# Fitting a minibinder to a hydrophobic helical patch on a recombinase

A largely hydrophobic stretch of helix is an awkward thing to bind. It offers few charges or hydrogen-bonding side chains to fix a partner's orientation, so recognition has to come mostly from burying nonpolar surface against a complementary shape. That was the problem posed by this site on a site-specific recombinase from Flavobacteriales, whose sequence here may represent just one domain of the protein. All structures and binding effects described below were computational predictions, with no experimental measurements behind them.

Target sequence: MKNAILMCRVSSEEQAKGYSLNIQKEQLERHCLNNNINIVSCFKEDHSAKDFNRPEFEKFLKSMQRNNGKVDTLLVTSWDRFSRNLTDSLIMIRRLKKLGIEVHAIEQPIDLSIPESKAMLALYLAIPEIDNDRRIN

Starting 66-residue minibinder: SVAEKALEIYLAARRDARRRGVGINEEIIRYYWERNKDYFEEQRSGIDFDRFARLVRMLDAIMRAQ

In silico complex, binder last:
Amino acid sequence: MKNAILMCRVSSEEQAKGYSLNIQKEQLERHCLNNNINIVSCFKEDHSAKDFNRPEFEKFLKSMQRNNGKVDTLLVTSWDRFSRNLTDSLIMIRRLKKLGIEVHAIEQPIDLSIPESKAMLALYLAIPEIDNDRRIN
Amino acid sequence: SVAEKALEIYLAARRDARRRGVGINEEIIRYYWERNKDYFEEQRSGIDFDRFARLVRMLDAIMRAQ
């Protein structure tokens, strides 16, 4: 059984439009239930588009590993909840892998073991509004 | 998804360029845009030629760096 941390983020603009951290959390929890994934904790951030330049996220991860034992995966709904910058995303994916943690976006799967994975991540970050679930008519 | 389609198109464009012994250039990018633009319009993607070209060149830079 895998152990997961859930990561939910909204920008100030998204929050003003009524998007909610609870919707992301519910989607991730349903995914975990359906796939027999144990939820260790949920990281939520209400106001920031700032990504991994902040030591608070690293402190959170180290605290979770010390206090809760093994963490296998970090789950987001889409890649722009993890980071909006390709370079930062790749750096953090590598750092998390050294901690034994794989990152997955449940709506935007990437096989990170293949050469095309960076290209696919860049595309998901460049065109996030074009998934058919999120198009504006 | 539109992202997966864009990668598929890029890989086809790269194979075509390699077969011709050239790099991905505007002629190749425009050829693959004209063959696929209806898909991007049907999906209401907001992708026009200029954005498509930027995506292809971004993908080429990423894939060549590997």

The target presented A119, M120, A122, L123, Y124 and A126 along a helix, with the charged E116 and K118 toward one end. Loop residues P115 and I127 flanked this stretch, and helical L86 lay nearby. The binder approached mainly with its first and third helices. Each variant was built from, and compared with, the best design up to that point, which I call the working design.

## 1. A3Y

Putting tyrosine at position 3, near the start of the binder's first helix, made the design far less likely to bind, by the model. The original alanine had rested against the target's L123 and Y124, whereas the variant could not be placed reliably on the target. An aromatic ring might seem a good partner for those residues, but it probably needed much more room than the methyl group it replaced. The starting sequence remained the working design.

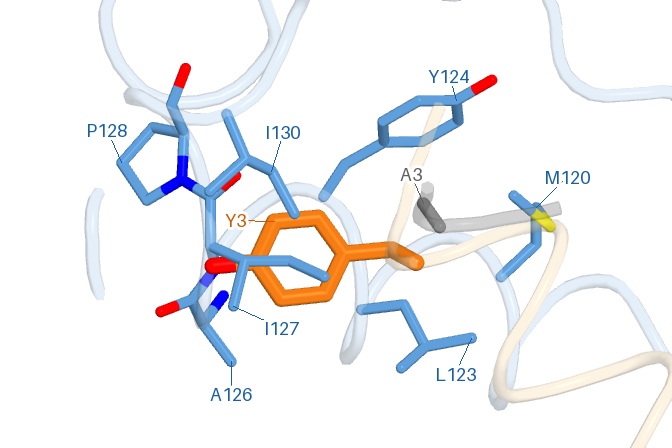
A3Y laid onto the earlier design's pose near target L123, Y124 and I127, with the old side chain in gray, the new one in orange and target residues in blue. Each close-up shows one of several predicted models, with close polar atoms joined by dashes; some don't hold up in repeat predictions, and the text doesn't count them.

## 2. A3G

Glycine at the same binder position also ranked far worse and was dropped. Again, no trustworthy binding arrangement emerged. Glycine removed the methyl group that had met target L123 and Y124, and it also gave the backbone more freedom. Either change could have contributed, and together with A3Y the result suggested that this spot needed a compact side chain to fill it.

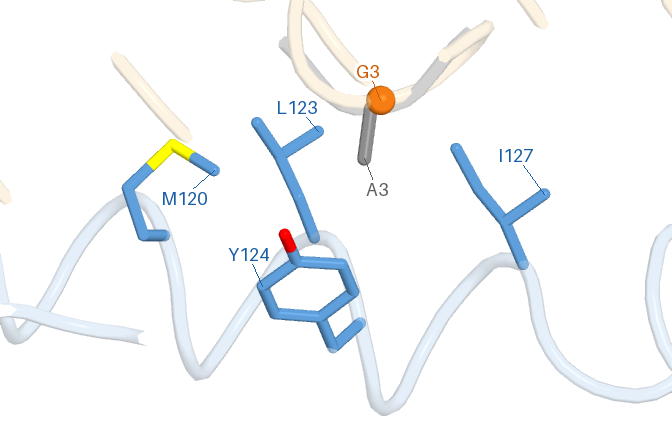
A3G with target residues M120, L123, Y124 and I127.

## 3. L59Y

In the binder's third helix, L59Y was predicted to be strongly deleterious. Leucine had sat against target A119 and L123, in the middle of the patch, and with tyrosine the geometry of the complex became uncertain. A likely explanation was that the long, rigid ring could not fit where the two proteins came close together. The working design kept L59.

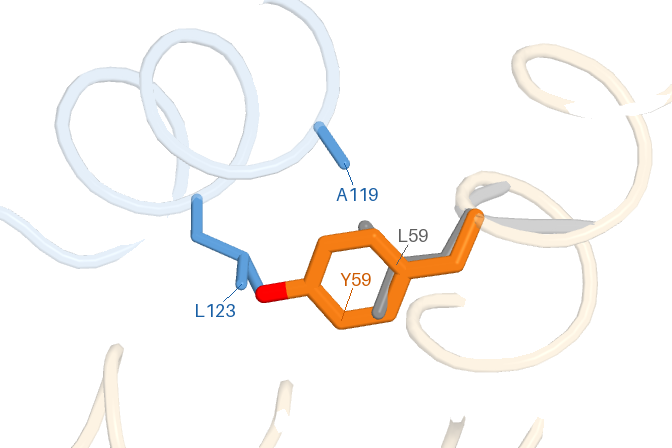
L59Y overlaid on the earlier design's pose, beside target A119 and L123.

## 4. L7R

The first-helix substitution L7R was predicted to weaken binding and was not kept. The binder's leucine had lain against target E116 and M120. Arginine could in principle pair with the glutamate, but the model gave no dependable pose in which to check that. Trading a branched hydrocarbon for a flexible, charged side chain may have cost too much nonpolar packing.

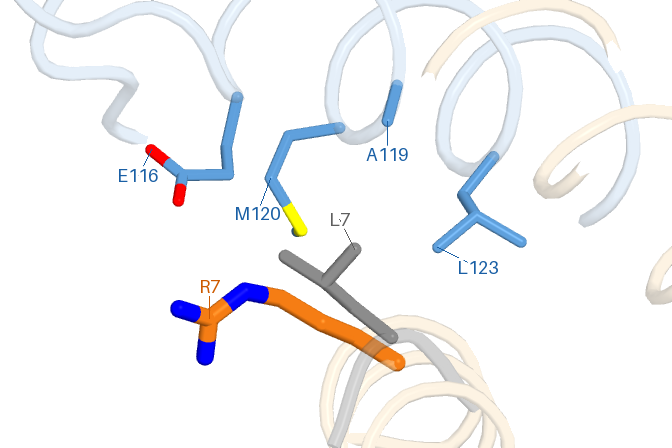
L7R shown with target E116, A119, M120 and L123.

## 5. A6M

With methionine at position 6 of the first helix, the binder ranked better. Both the old alanine and the new methionine contacted target L123, so the gain did not come from an obvious new partner. Methionine is longer and can bend to follow a hydrophobic surface, and it plausibly covered the leucine more fully. A6M was carried forward into the working design.

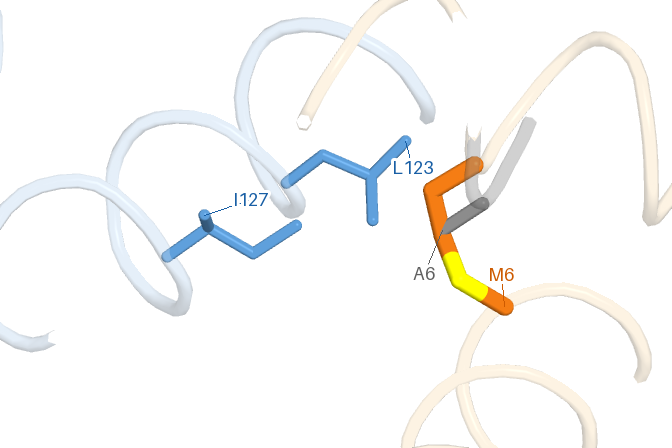
A6M next to target L123 and I127.

## 6. E4R

Reversing the charge at position 4 of the first helix with E4R was predicted to be neutral. In the working design, the glutamate only grazed target M120 and Y124, and arginine kept just a faint contact with M120. The binder's V2 picked up a contact with target I130, without any net benefit. Position 4 seemed too loosely engaged for its charge to matter much, and E4 stayed.

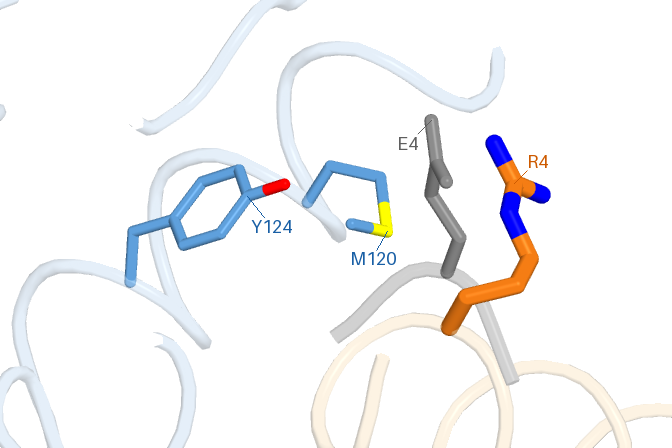
E4R with target M120 and Y124.

## 7. E4D

Shortening the same binder side chain to aspartate left the ranking essentially unchanged. Like glutamate, aspartate only brushed target M120 and Y124. This supported the idea that position 4 lay at the rim of the interface, where a charged group could presumably stay in water whatever its length or sign. The substitution was not adopted.

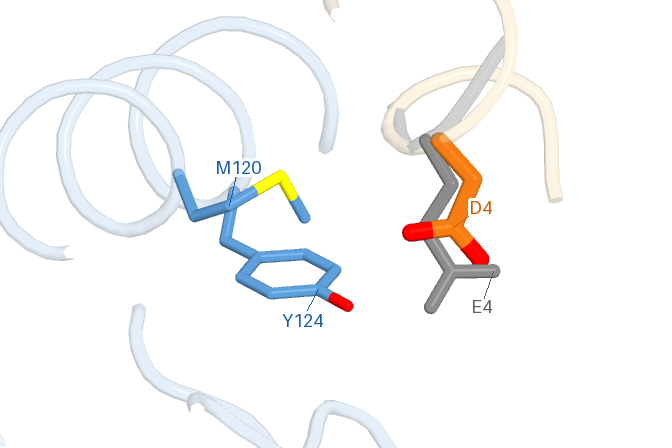
E4D alongside target M120 and Y124.

## 8. L7R with M6 in place

Tried again on the design that now contained A6M, L7R made the binder less likely to bind, by the model. This time the contacts could be read. Where leucine had made nonpolar contact with target E116 and M120, arginine formed a salt bridge to E116 and still lay against M120.

The new ion pair was evidently not enough. Charged groups give up favorable interactions with water when they enter an interface, and arginine may also have matched the methionine less well than leucine did. L7 was retained.

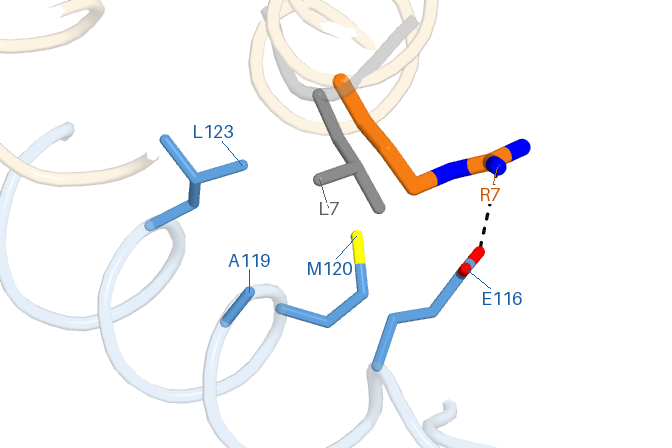
L7R in the A6M background, with target E116, A119, M120 and L123.

## 9. Q66D

At the binder's C-terminus, Q66D had no appreciable effect on predicted binding. In the working design, glutamine made only glancing contact with target P115 and K118. Aspartate settled against K118 and formed a salt bridge with it, while the binder's A3 lost contact with target L123. The gain and loss may have offset each other, or an ion pair on a mobile chain end may simply have been worth little. The working design kept Q66.

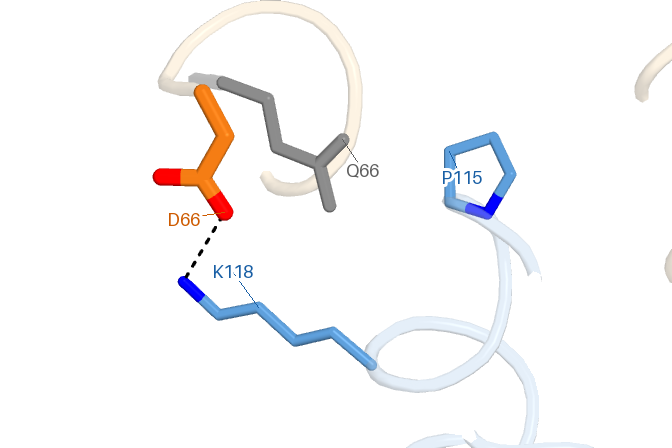
Q66D near target P115 and K118.

## 10. L7G

Removing the binder's side chain at position 7 with L7G was predicted to weaken binding severely. Leucine's contacts with target E116 and M120 gave way to marginal ones with M120 and L123. Elsewhere, the binder's E4 gained a hydrogen bond to target Y124 and its L11 reached E116, but these did not make up the difference. Glycine probably left a gap and may have destabilized the first helix. Taken with the arginine results, this argued for nonpolar bulk here, and L7 stayed.

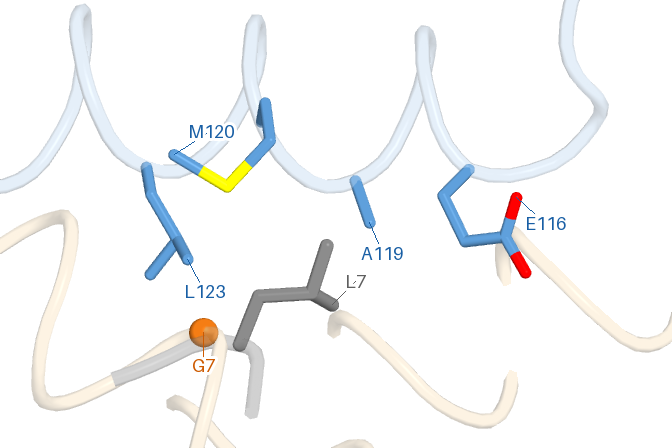
L7G with target E116, A119, M120 and L123.

## 11. G46F

The binder loop substitution G46F ranked about the same as the working design and was set aside. Glycine had been only just in contact with target I130, and the much larger phenylalanine was no more engaged. The extra hydrophobic surface apparently found nothing substantial to cover from this position.

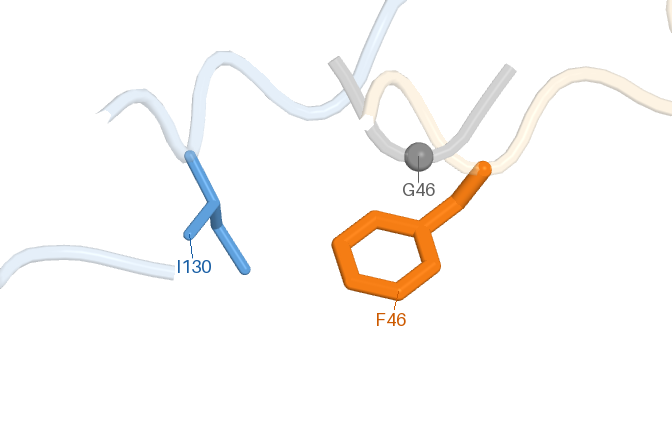
G46F beside target I130.

## 12. A3P

Proline at binder position 3 was predicted to be beneficial. It preserved alanine's contacts with target L123 and Y124 and extended them to I127. Proline disrupts the middle of a helix, but it is often comfortable in the first turn, where its missing backbone NH is not needed for a helical hydrogen bond.

Its compact ring likely supplied a little more nonpolar surface without the bulk of tyrosine or the looseness of glycine. A3P joined A6M in the working design.

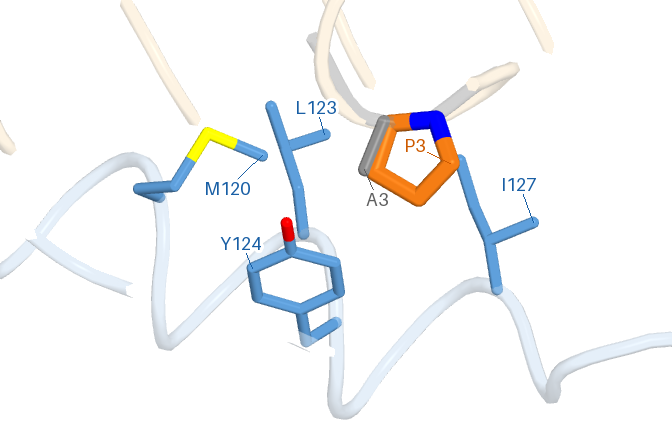
A3P with target M120, L123, Y124 and I127.

## 13. L59A

Trimming position 59 in the third helix to alanine made the binder more likely to bind, by the model. This happened even though the residue itself did less: leucine had contacted target A119 and L123, while alanine only skimmed A119. Around it, the binder's L7 and L55 both gained contact with L123, and E4 formed a hydrogen bond to target Y124, although L7 moved off E116.

One reading was that leucine had acted as a spacer, and removing it let its neighbors close around L123. That also fit the poor result with the still larger tyrosine. L59A was carried forward with A3P and A6M.

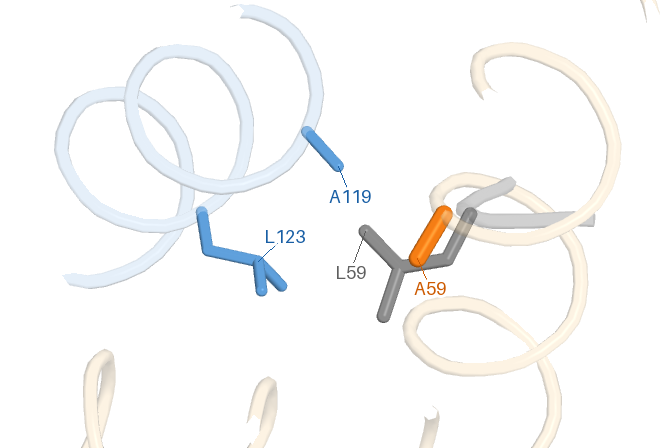
L59A facing target A119 and L123.

## 14. L55I

Swapping leucine for its isomer at third-helix position 55 ranked worse. Leucine had touched both target L123 and I127, but isoleucine held only I127. The binder's M58 also lost L123, and a new contact between binder I47 and target I127 did not compensate. Isoleucine branches closer to the backbone, which probably put its bulk in the wrong place to reach L123. The working design kept L55.

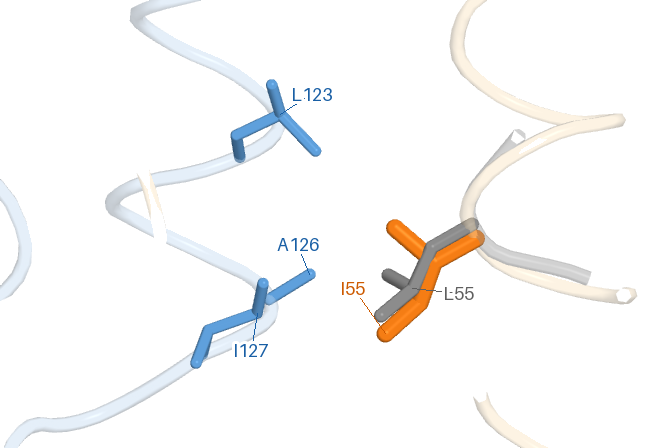
L55I with target L123, A126 and I127.

## 15. R51Y

R51Y, also in the binder's third helix, was predicted to be neutral. Arginine had hydrogen-bonded to the backbone of target A126, and tyrosine did the same, while binder I47 gained contact with target I127. A positive charge therefore seemed unnecessary, and a long side chain able to make the hydrogen bond may have been enough. With no advantage from the change, R51 stayed.

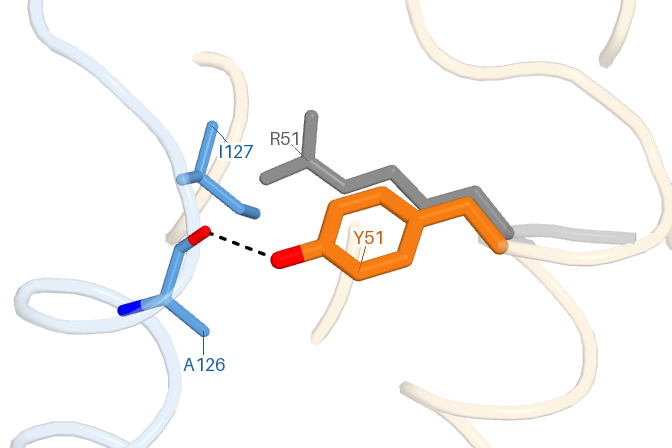
R51Y near target A126 and I127.

## 16. L7I

With isoleucine at position 7, the binder was about as likely to bind as before, by the model. The new residue kept leucine's contacts with target M120 and L123 and added Y124. Elsewhere, binder R14 formed a salt bridge with target E116, and binder A59 reached L123. Against that, the binder's P3 lost L123, and its E4 lost both the M120 contact and the hydrogen bond to Y124.

The interface appeared to have been rearranged without net gain. Position 7 tolerated the isomer swap that position 55 had not, but L7I was not adopted.

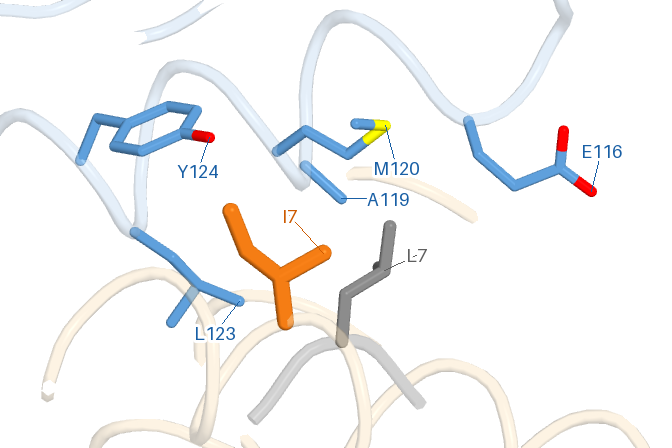
L7I with target E116, A119, M120, L123 and Y124.

## The final design and what the target wanted

The best design was the one reached in variant 13, A3P+A6M+L59A. It ranked far better than the starting sequence, and its interface was predicted with confidence.

Final sequence: SVPEKMLEIYLAARRDARRRGVGINEEIIRYYWERNKDYFEEQRSGIDFDRFARLVRMADAIMRAQ

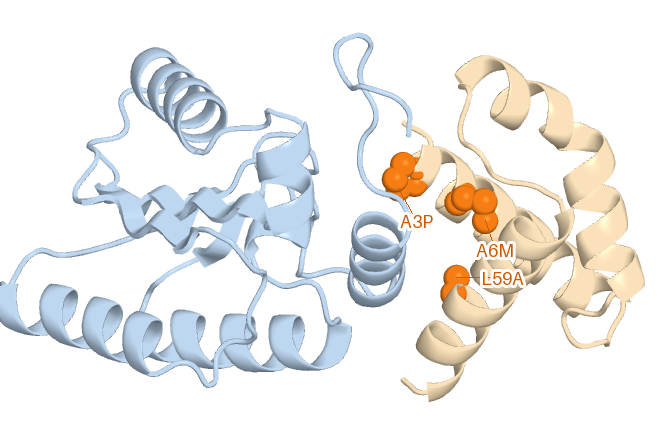
The whole final complex, with the target in pale blue, the binder in pale orange and the side chains that differ from the start as orange spheres.

The predictions favored a close nonpolar fit around target L123, which was surrounded by the binder's P3, M6, L7, L55 and M58. Binder V2, P3, M6 and L55 covered target I127. Toward the other end, binder I62 met target L86, K118 and A119, and binder M63 met P115, E116 and A119, although positions 58, 62 and 63 were never varied.

The preferred side chains were a compact proline at binder position 3, a longer hydrophobic methionine at 6, leucine or isoleucine at 7, leucine at 55 and a small alanine at 59. Polar contacts lay around the edge, where binder E4 hydrogen-bonded to target Y124, R51 to the A126 backbone and Q66 to the P115 backbone. The substitutions tried at those positions, and at binder position 46, made little predicted difference.

The model disfavored tyrosine at binder positions 3 and 59, glycine at 3 and 7, arginine at 7 and isoleucine at 55. New salt bridges to target E116 or K118 brought no net gain in the variants that formed them. What the predictions rewarded was matching each side chain's size and shape to the space available, even where that meant making it smaller.